The target is a bacterial MIP18 family-like domain-containing protein.

Target sequence: MNTPKKKIQEIKNQLKQVLDPELKVNIVDLGLVYNIAYDLAQRKVHIQMTLTTIGCPLGPMIEKEVKEKLKDIEGIKEIEVELVWEPAWNQNMITEEGKQQLKFGW

Starting nanobody (both chains are numbered sequentially): QVQLQESGGGLVQAGGSLRLSCAASGSHSHLGKMGWYRQAPGKQRELVAVIIPGIILDADSVKGRFTISRDNAKNTVYLQMDSLRPEDTAVYYCNAHERGEENKQYWGQGTQVTVSS

Predicted complex (target, then binder):
């Protein structure tokens, strides 16, 4: 029923509820989500994302939270989260909303 | 308990420079975000700049003129202020936040910066 484009936006909106536990800003506004792919036939989501620091021990916790936020979205059967380190994250990837949260949201 | 002590304020002519320092003492190993705020007479306190590991953010009004930095070995944060303008006149306050869920924050007592025309 929903187009793939609409499904990707729904997924992105749910990812905005996943916070980096140290920075207290969601992973989308921190620029940590590099790609969202949805395969309609397989009903599979592939999230390509990174962390602010290579080897961050919070990676497994964030991956778990991503899967929790996406599991109840209709039309999703499988969720894959891929941690990548290229391109390396830098602060210019933070959205304007993310910058406002870091400045004033604590 | 953390104590923050600012220094480096004073009187300077427009176009000049000052460097503010803020030294943290006490149980400061858990400080994650540090920054500078300022308050001019009759105005609300406003953000100048913040530093978090890997991230530096500043207010548009000081962009390109002020630089925040942190010396972790000394637990000191600095604010290098260049191309100063009379509108930069204010009391400058150091602020620090503990990392973690408590969101505890600390303020210094402030240092006066006065920029004459």
């Amino acid at each position: 029923m929903n187009t793939p484009k609409k499904k990707i936006q729904e997924i992105k909106n749910q990812l905005k509820q996943v916070l980096d536990p140290e920075l207290k800003v969601n992973i989308v506004d921190l620029g940590l989500v590099y790609n969202i792919a949805y395969d309609l036939a397989q009903r599979k989501v592939h999230i390509q994302m990174t962390l602010t620091t290579i080897g961050c021990p919070l990676g497994p916790m964030i991956e778990k939270e991503v899967k929790e936020k996406l599991k109840d979205i209709e039309g999703i059967k499988e969720i894959e989260v891929e941690l990548v380190w290229e391109p390396a994250w830098n602060q210019n990837m933070i959205t304007e909303e993310g910058k406002q949260q870091l400045k004033f949201g604590w | 308990q953390v104590q923050l002590q600012e220094s480096g304020g004073g009187l300077v002519q427009a176009g000049g420079s000052l460097r503010l320092s803020c030294a943290a003492s006490g149980s400061h190993s858990h400080l994650g975000k540090m920054g500078w705020y300022r308050q001019a007479p009759g105005k609300q306190r406003e953000l100048v700049a913040v530093i978090i590991p890997g991230i530096i953010l500043d207010a548009d009004s000081v962009k390109g003129r002020f630089t925040i930095s942190r010396d972790n070995a000394k637990n000191t944060v600095y604010l290098q202020m260049d191309s100063l303008r009379p509108e930069d006149t204010a009391v400058y306050y150091c602020n620090a936040h503990e990392r973690g869920e408590e969101n505890k924050q600390y303020w210094g007592q402030g240092t006066q910066v006065t920029v004459s025309s």

All structures here are predicted, and statements about binding rest on computed assessments of their interfaces rather than on measurements.

## Mutant 1: positions 33 and 56

Lys33→Thr + Ile56→Gln ranks far below the starting design. In the original nanobody, Lys33 of CDR1 hydrogen-bonds to the backbone of target Leu102 and lies against target Trp106, while the backbone of Ile56 in CDR2 bonds to target Gln91. The mutant has no reliable modelled pose. Threonine is probably too short to stand in for lysine, although either replacement could be responsible.

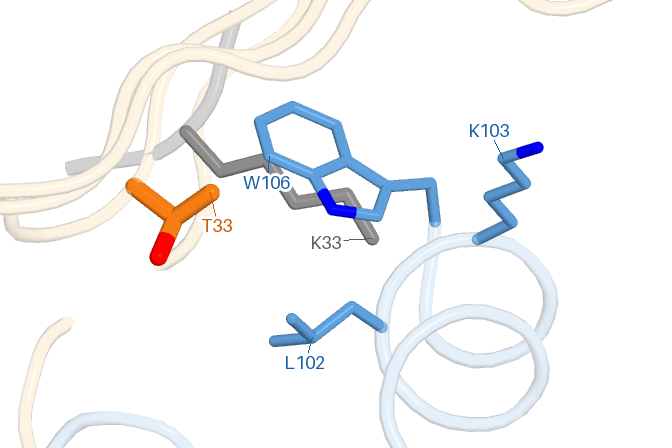
Lys33→Thr beside Leu102, Lys103 and Trp106, with the old side chain gray, the new one orange and target residues blue. Throughout, dashed lines are the polar contacts of just the one model drawn; some don't hold up in repeat predictions, and the text doesn't count them.

## Mutant 2: positions 57 and 103

With Leu57→Asn + Asn103→Asp, predicted binding is much weaker. Leu57 of CDR2 rests against the target's helical Lys99, Leu102 and Lys103, whereas Asn103 of CDR3 only grazes target Lys24. The mutant cannot be placed with confidence. Lysine stems offer a nonpolar surface, so losing leucine is the likelier cause, though the pair is not separated.

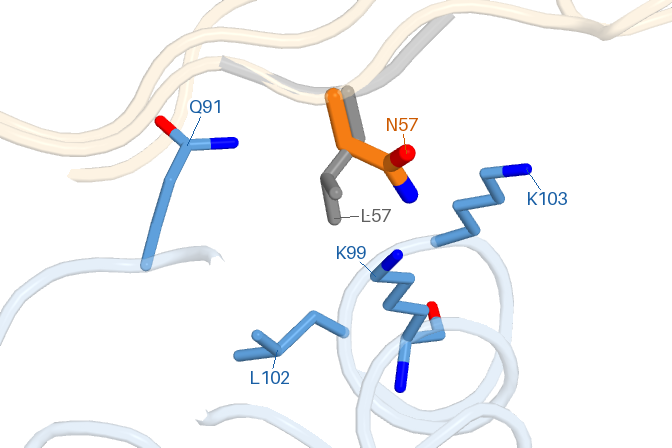
Leu57→Asn, overlaid on the earlier pose, with target Gln91, Lys99, Leu102 and Lys103.

## Mutant 3: position 101

Glu101→Val leaves predicted binding essentially unchanged. The CDR3 glutamate merely brushes target Lys24, and valine forms a hydrogen bond to that residue through its backbone. Neither the lost charge nor the new bond appears to matter much, and the starting design remains the best so far.

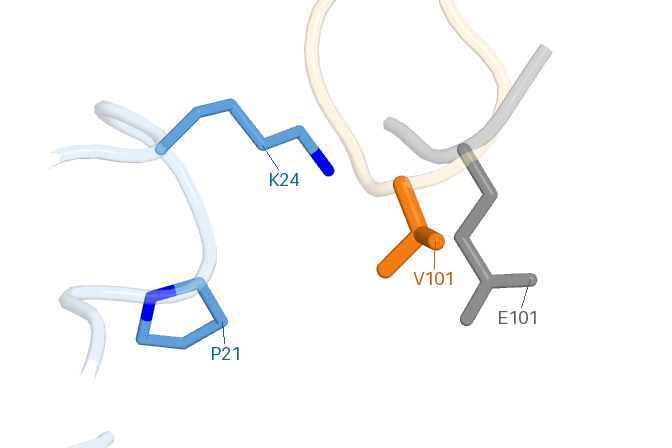
Glu101→Val near target Pro21 and Lys24.

## Mutant 4: position 57

Leu57→Tyr is predicted to diminish binding sharply. Leucine's fit against target Lys99, Leu102 and Lys103 gives way to an uncertain pose. Since this replacement stands alone, it shows that the position is sensitive, perhaps because a rigid ring with a polar tip fits the helix poorly.

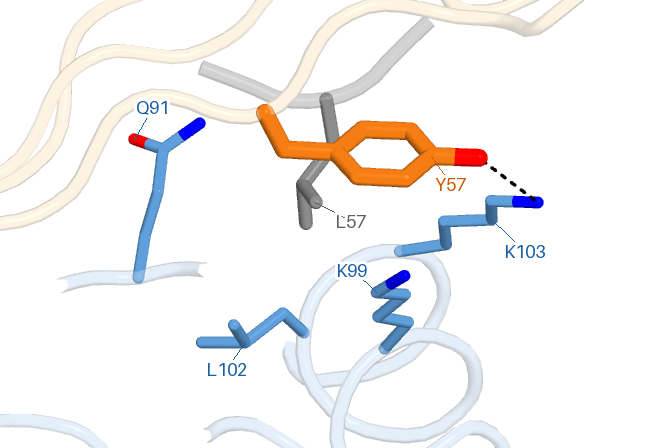
Leu57→Tyr with target Gln91, Lys99, Leu102 and Lys103.

## Mutant 5: positions 52 and 55

The mutant Ile52→Tyr + Ile55→Glu ranks much lower. Both CDR2 isoleucines make nonpolar contacts, Ile52 with target Leu23 and Ile55 with target Trp89, Ile94 and Leu102. No dependable pose emerges once they are replaced. A charge in this hydrophobic patch could be costly, as could the added bulk of tyrosine.

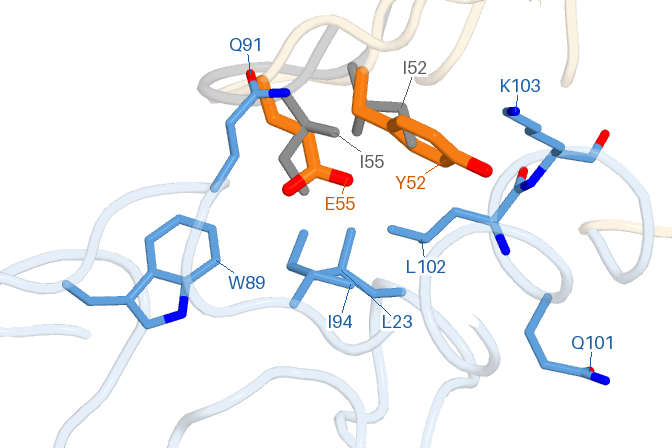
Ile52→Tyr + Ile55→Glu, overlaid on the earlier pose, with target residues including Leu23, Trp89, Ile94 and Leu102.

## Mutant 6: positions 54 and 57

Gly54→Leu + Leu57→Arg is predicted to bind far more weakly. Gly54 of CDR2 only skims target Trp89 and Gln91, while Leu57 sits next to target Lys99 and Lys103. The mutant's position on the target is unresolved. Arginine may be repelled by those lysines, but a contribution from the new leucine cannot be excluded.

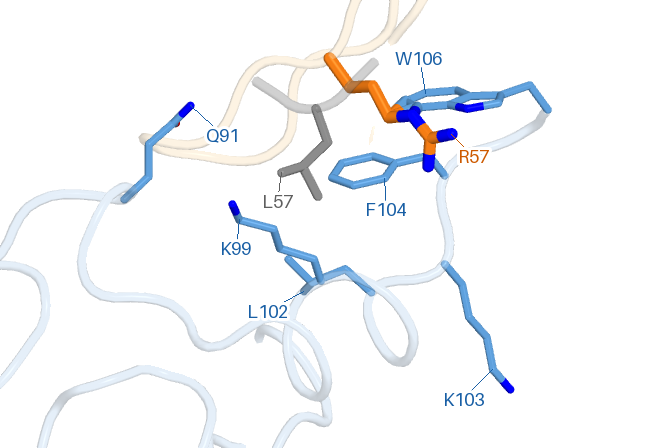
Leu57→Arg with target Gln91, Lys99, Leu102, Lys103, Phe104 and Trp106.

## Mutant 7: position 52

Ile52→Val ranks about level with the starting design. Valine keeps the contact with target Leu23 and also touches target Trp106, while the nanobody's Ile55 gains contact with target Gln91. A slightly smaller branched side chain seems to serve equally well, and the replacement is not carried forward.

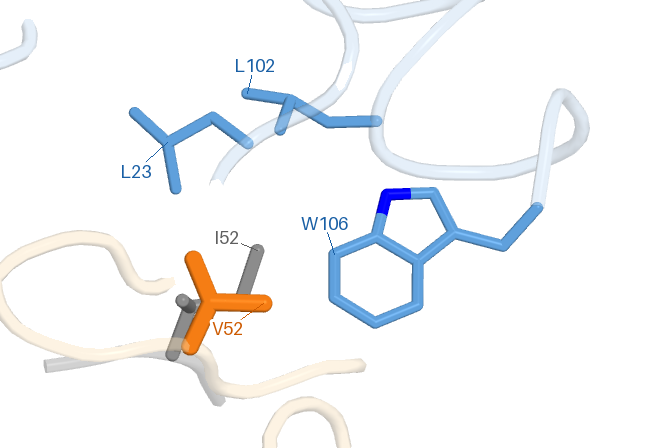
Ile52→Val among target Leu23, Leu102 and Trp106.

## Mutant 8: positions 58 and 101

Predicted binding holds steady with Asp58→Gly + Glu101→Asp. Position 58 in CDR2 is only in glancing contact with target Lys103, before and after, and Asp101 loses the glutamate's faint contact with target Lys24. Both side chains appear peripheral, and neither replacement is kept.

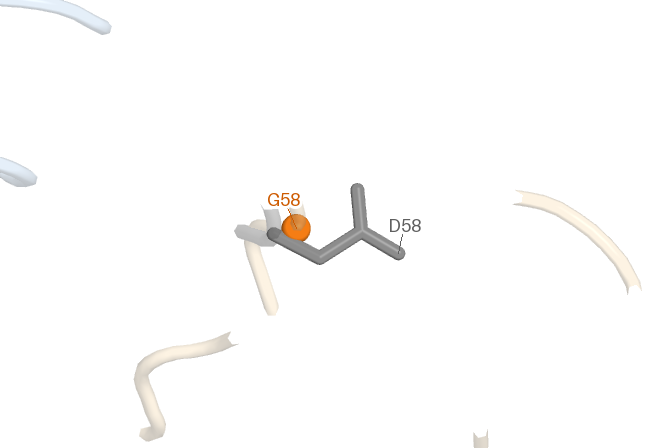
Asp58→Gly, with no target residue close enough to be drawn.

## Mutant 9: position 55

For Ile55→Tyr, predicted binding is far weaker. Isoleucine nestles among target Trp89, Ile94 and Leu102, but the tyrosine mutant finds no convincing pose. Together with the earlier glutamate mutant, this suggests that the patch prefers a compact aliphatic group to a bulky or polar one.

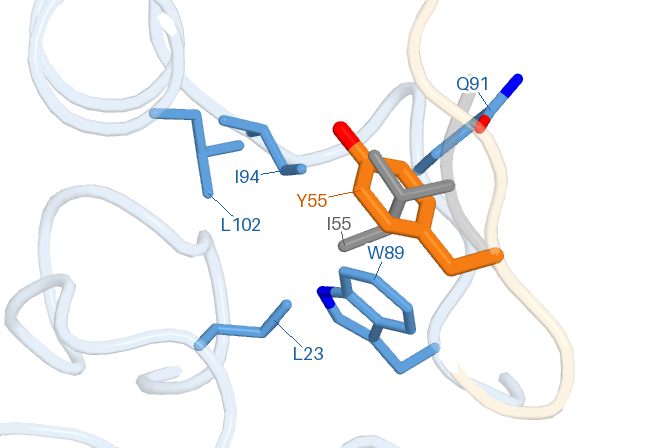
Ile55→Tyr with target Leu23, Trp89, Gln91, Ile94 and Leu102.

## Mutant 10: positions 97 and 99

His97→Arg + Arg99→Asn makes no appreciable difference to the ranking. Arg97 in CDR3 preserves histidine's contact with target Trp106 and adds a hydrogen bond to its backbone, while Asn99 gives up arginine's marginal contact with target Glu22. The effects may be small or may cancel. The starting design is still the best so far.

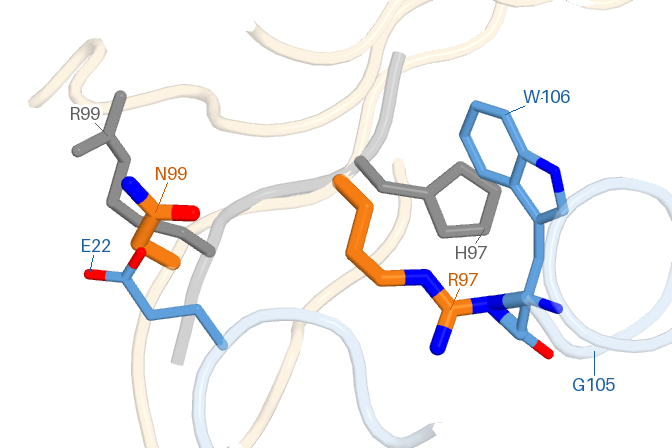
His97→Arg + Arg99→Asn near target Glu22, Gly105 and Trp106.

## Mutant 11: position 33

Lys33→Arg is predicted to boost binding. Like lysine, arginine lies against target Trp106 and bonds to the backbone of target Leu102, but it also reaches the backbone of target Lys103. Its broad guanidinium group can donate hydrogen bonds to neighbouring carbonyls at once, which plausibly explains the gain. This mutant becomes the best design so far.

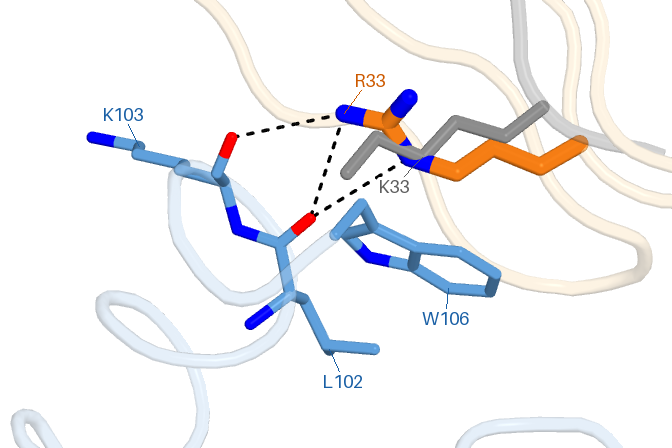
Lys33→Arg beside target Leu102, Lys103 and Trp106.

## Mutant 12: positions 57 and 58

Leu57→Ala + Asp58→Lys ranks far lower than the Arg33 design. In that design Leu57 still covers the target helix, and the backbone of Asp58 bonds to target Lys103. The mutant yields no trustworthy pose. Alanine removes most of leucine's nonpolar surface and lysine brings positive charge toward target Lys103, so either could be at fault.

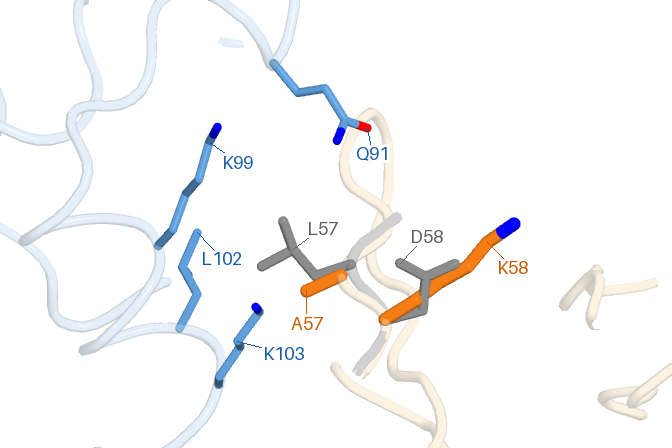
Leu57→Ala + Asp58→Lys, overlaid on the earlier pose, with target Gln91, Lys99, Leu102 and Lys103.

## Mutant 13: positions 56 and 57

Ile56→Leu + Leu57→Val is predicted to bind much more weakly. The model no longer settles on a pose, although both replacements are conservative. Ile56 bonds to target Gln91 through its backbone, which leucine could also do. Valine may be too short to span target Lys99, Leu102 and Lys103, though a change in loop shape from either replacement is also possible.

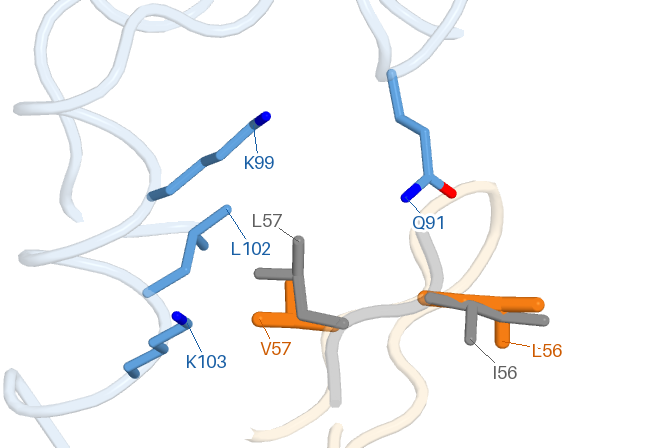
Ile56→Leu + Leu57→Val with target Gln91, Lys99, Leu102 and Lys103.

## Mutant 14: position 33

Arg33→Gln ranks far below the best design so far. Arginine ties down the backbone of target Leu102 and Lys103 next to Trp106, and without it the pose is in doubt. Glutamine can donate hydrogen bonds but is shorter and neutral. The results with lysine, arginine, threonine and glutamine all fit a need for a long, positively charged side chain.

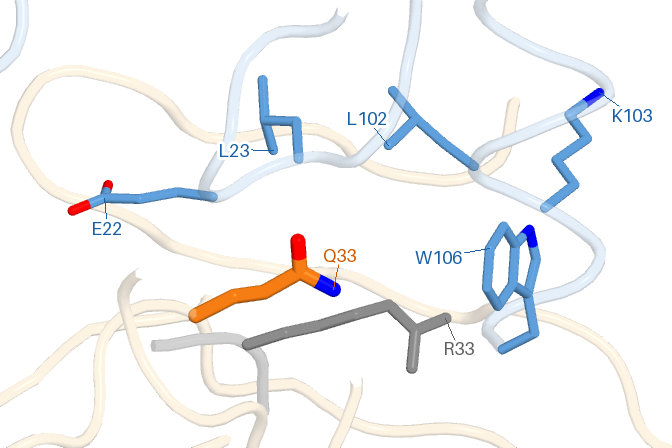
Arg33→Gln with target Glu22, Leu23, Leu102, Lys103 and Trp106.

## Mutant 15: positions 57 and 99

Leu57→Lys + Arg99→Gly is predicted to diminish binding greatly. No well-defined complex is obtained. Arg99 hardly meets target Glu22 and was replaced earlier without apparent cost, so suspicion falls mainly on Lys57, which trades leucine's nonpolar contact for a positive charge beside target Lys99 and Lys103.

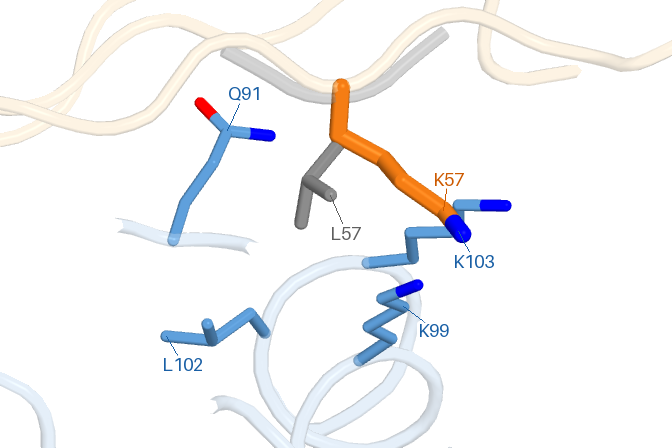
Leu57→Lys, overlaid on the earlier pose, with target Gln91, Lys99, Leu102 and Lys103.

## Mutant 16: positions 53 and 54

With Pro53→Leu + Gly54→Gln, predicted binding is stronger. The original CDR2 proline has no consistent target contact, and the glycine only skims target Trp89 and Gln91. Leu53 now leans on target Glu22 and Leu23, and Gln54 hydrogen-bonds to the backbone of target Thr52. Nearby, Ile52 gains contact with target Leu102, and Ile55 with target Gln91.

The pair seems to extend the interface onto the target's loops, though neither replacement can be credited alone. Both join Arg33 in the best design so far.

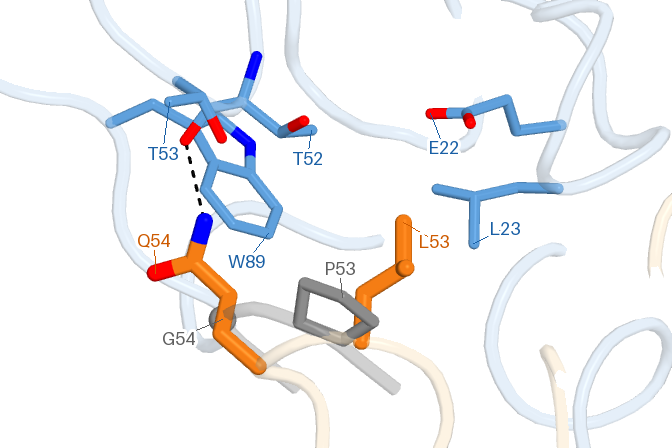
Pro53→Leu + Gly54→Gln with target Glu22, Leu23, Thr52, Thr53 and Trp89.

## Mutant 17: positions 57 and 97

Leu57→Phe + His97→Arg ranks lower. Phenylalanine keeps leucine's contacts with target Lys99, Leu102 and Lys103, and Arg97 again adds a bond to the backbone of target Trp106. However, framework Leu47 loses contact with target Lys103 and Phe104, and Ile52 with target Leu23. Since Arg97 was tolerated in an earlier pair, the larger ring at position 57 may be wedging the surfaces apart.

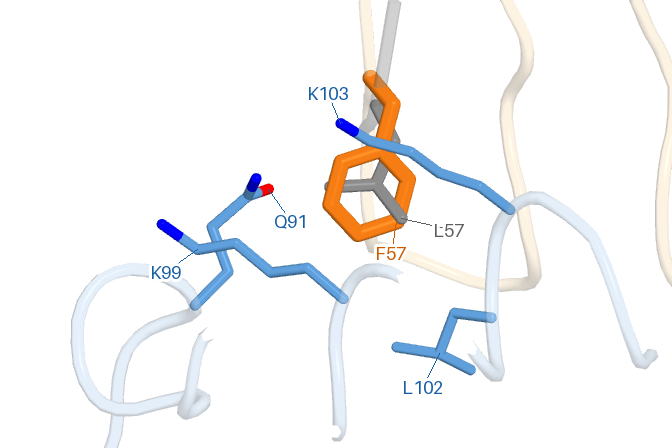
Leu57→Phe with target Gln91, Lys99, Leu102 and Lys103.

## Mutant 18: positions 32 and 101

Gly32→Ile + Glu101→Pro is predicted to bind more tightly. Neither original residue has a lasting target contact in the best design so far. Ile32 in CDR1 now fits against target Glu22 and Trp106, whereas Pro101 only brushes target Lys24. The isoleucine is the more obvious source of the gain, although proline may help by stiffening CDR3. Both are kept.

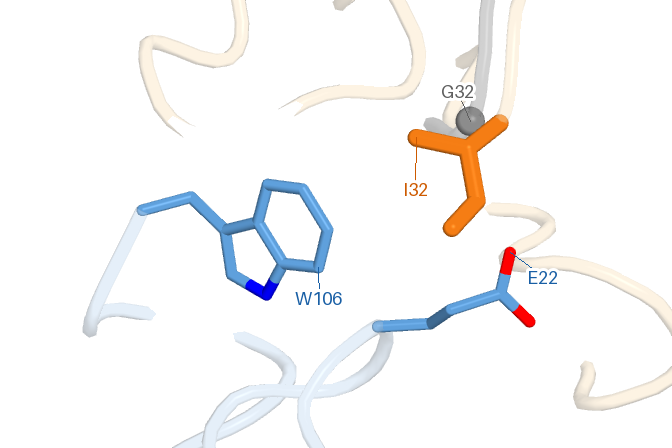
Gly32→Ile against target Glu22 and Trp106.

## The final design and what the target favors

The best design overall carries Gly32→Ile + Lys33→Arg + Pro53→Leu + Gly54→Gln + Glu101→Pro. It ranks far above the start, and its interface is predicted with confidence.

Final sequence: QVQLQESGGGLVQAGGSLRLSCAASGSHSHLIRMGWYRQAPGKQRELVAVIILQIILDADSVKGRFTISRDNAKNTVYLQMDSLRPEDTAVYYCNAHERGPENKQYWGQGTQVTVSS

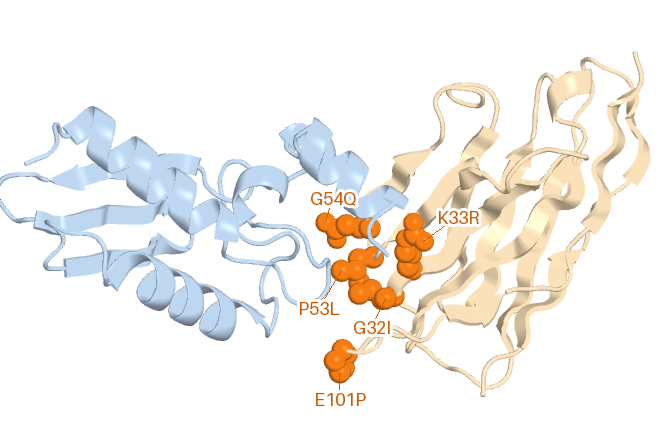
The final complex, with the target pale blue, the nanobody pale orange and side chains that differ from the start shown as orange spheres.

The predictions favor an aliphatic CDR2 core. Leu57 lies along target Lys99, Leu102 and Lys103, and Ile55 fills the patch around target Leu23, Trp89, Ile94 and Leu102. Position 52 accepts isoleucine or valine. Framework Leu47 against target Lys103 and Phe104, and backbone bonds from positions 56 and 58, complete this side of the interface.

At position 33 they favor a long cationic donor, preferably arginine, for the backbone of target Leu102 and Lys103. Around this anchor, the favored design adds hydrophobic Ile32 and Leu53 against target Trp106 and Leu23 respectively, with polar Gln54 reaching the backbone of target Thr52. CDR3 appears more tolerant, although in the final model His97 and Asn103 touch target Trp106, Asn103 bonds to target Lys24, and Arg99 forms a salt bridge with target Glu22.

The predictions argue against shorter, neutral residues at position 33 and bulky or charged ones at 55. They also argue against giving up Leu57: every mutant that does so ranks lower, though most carry a second replacement.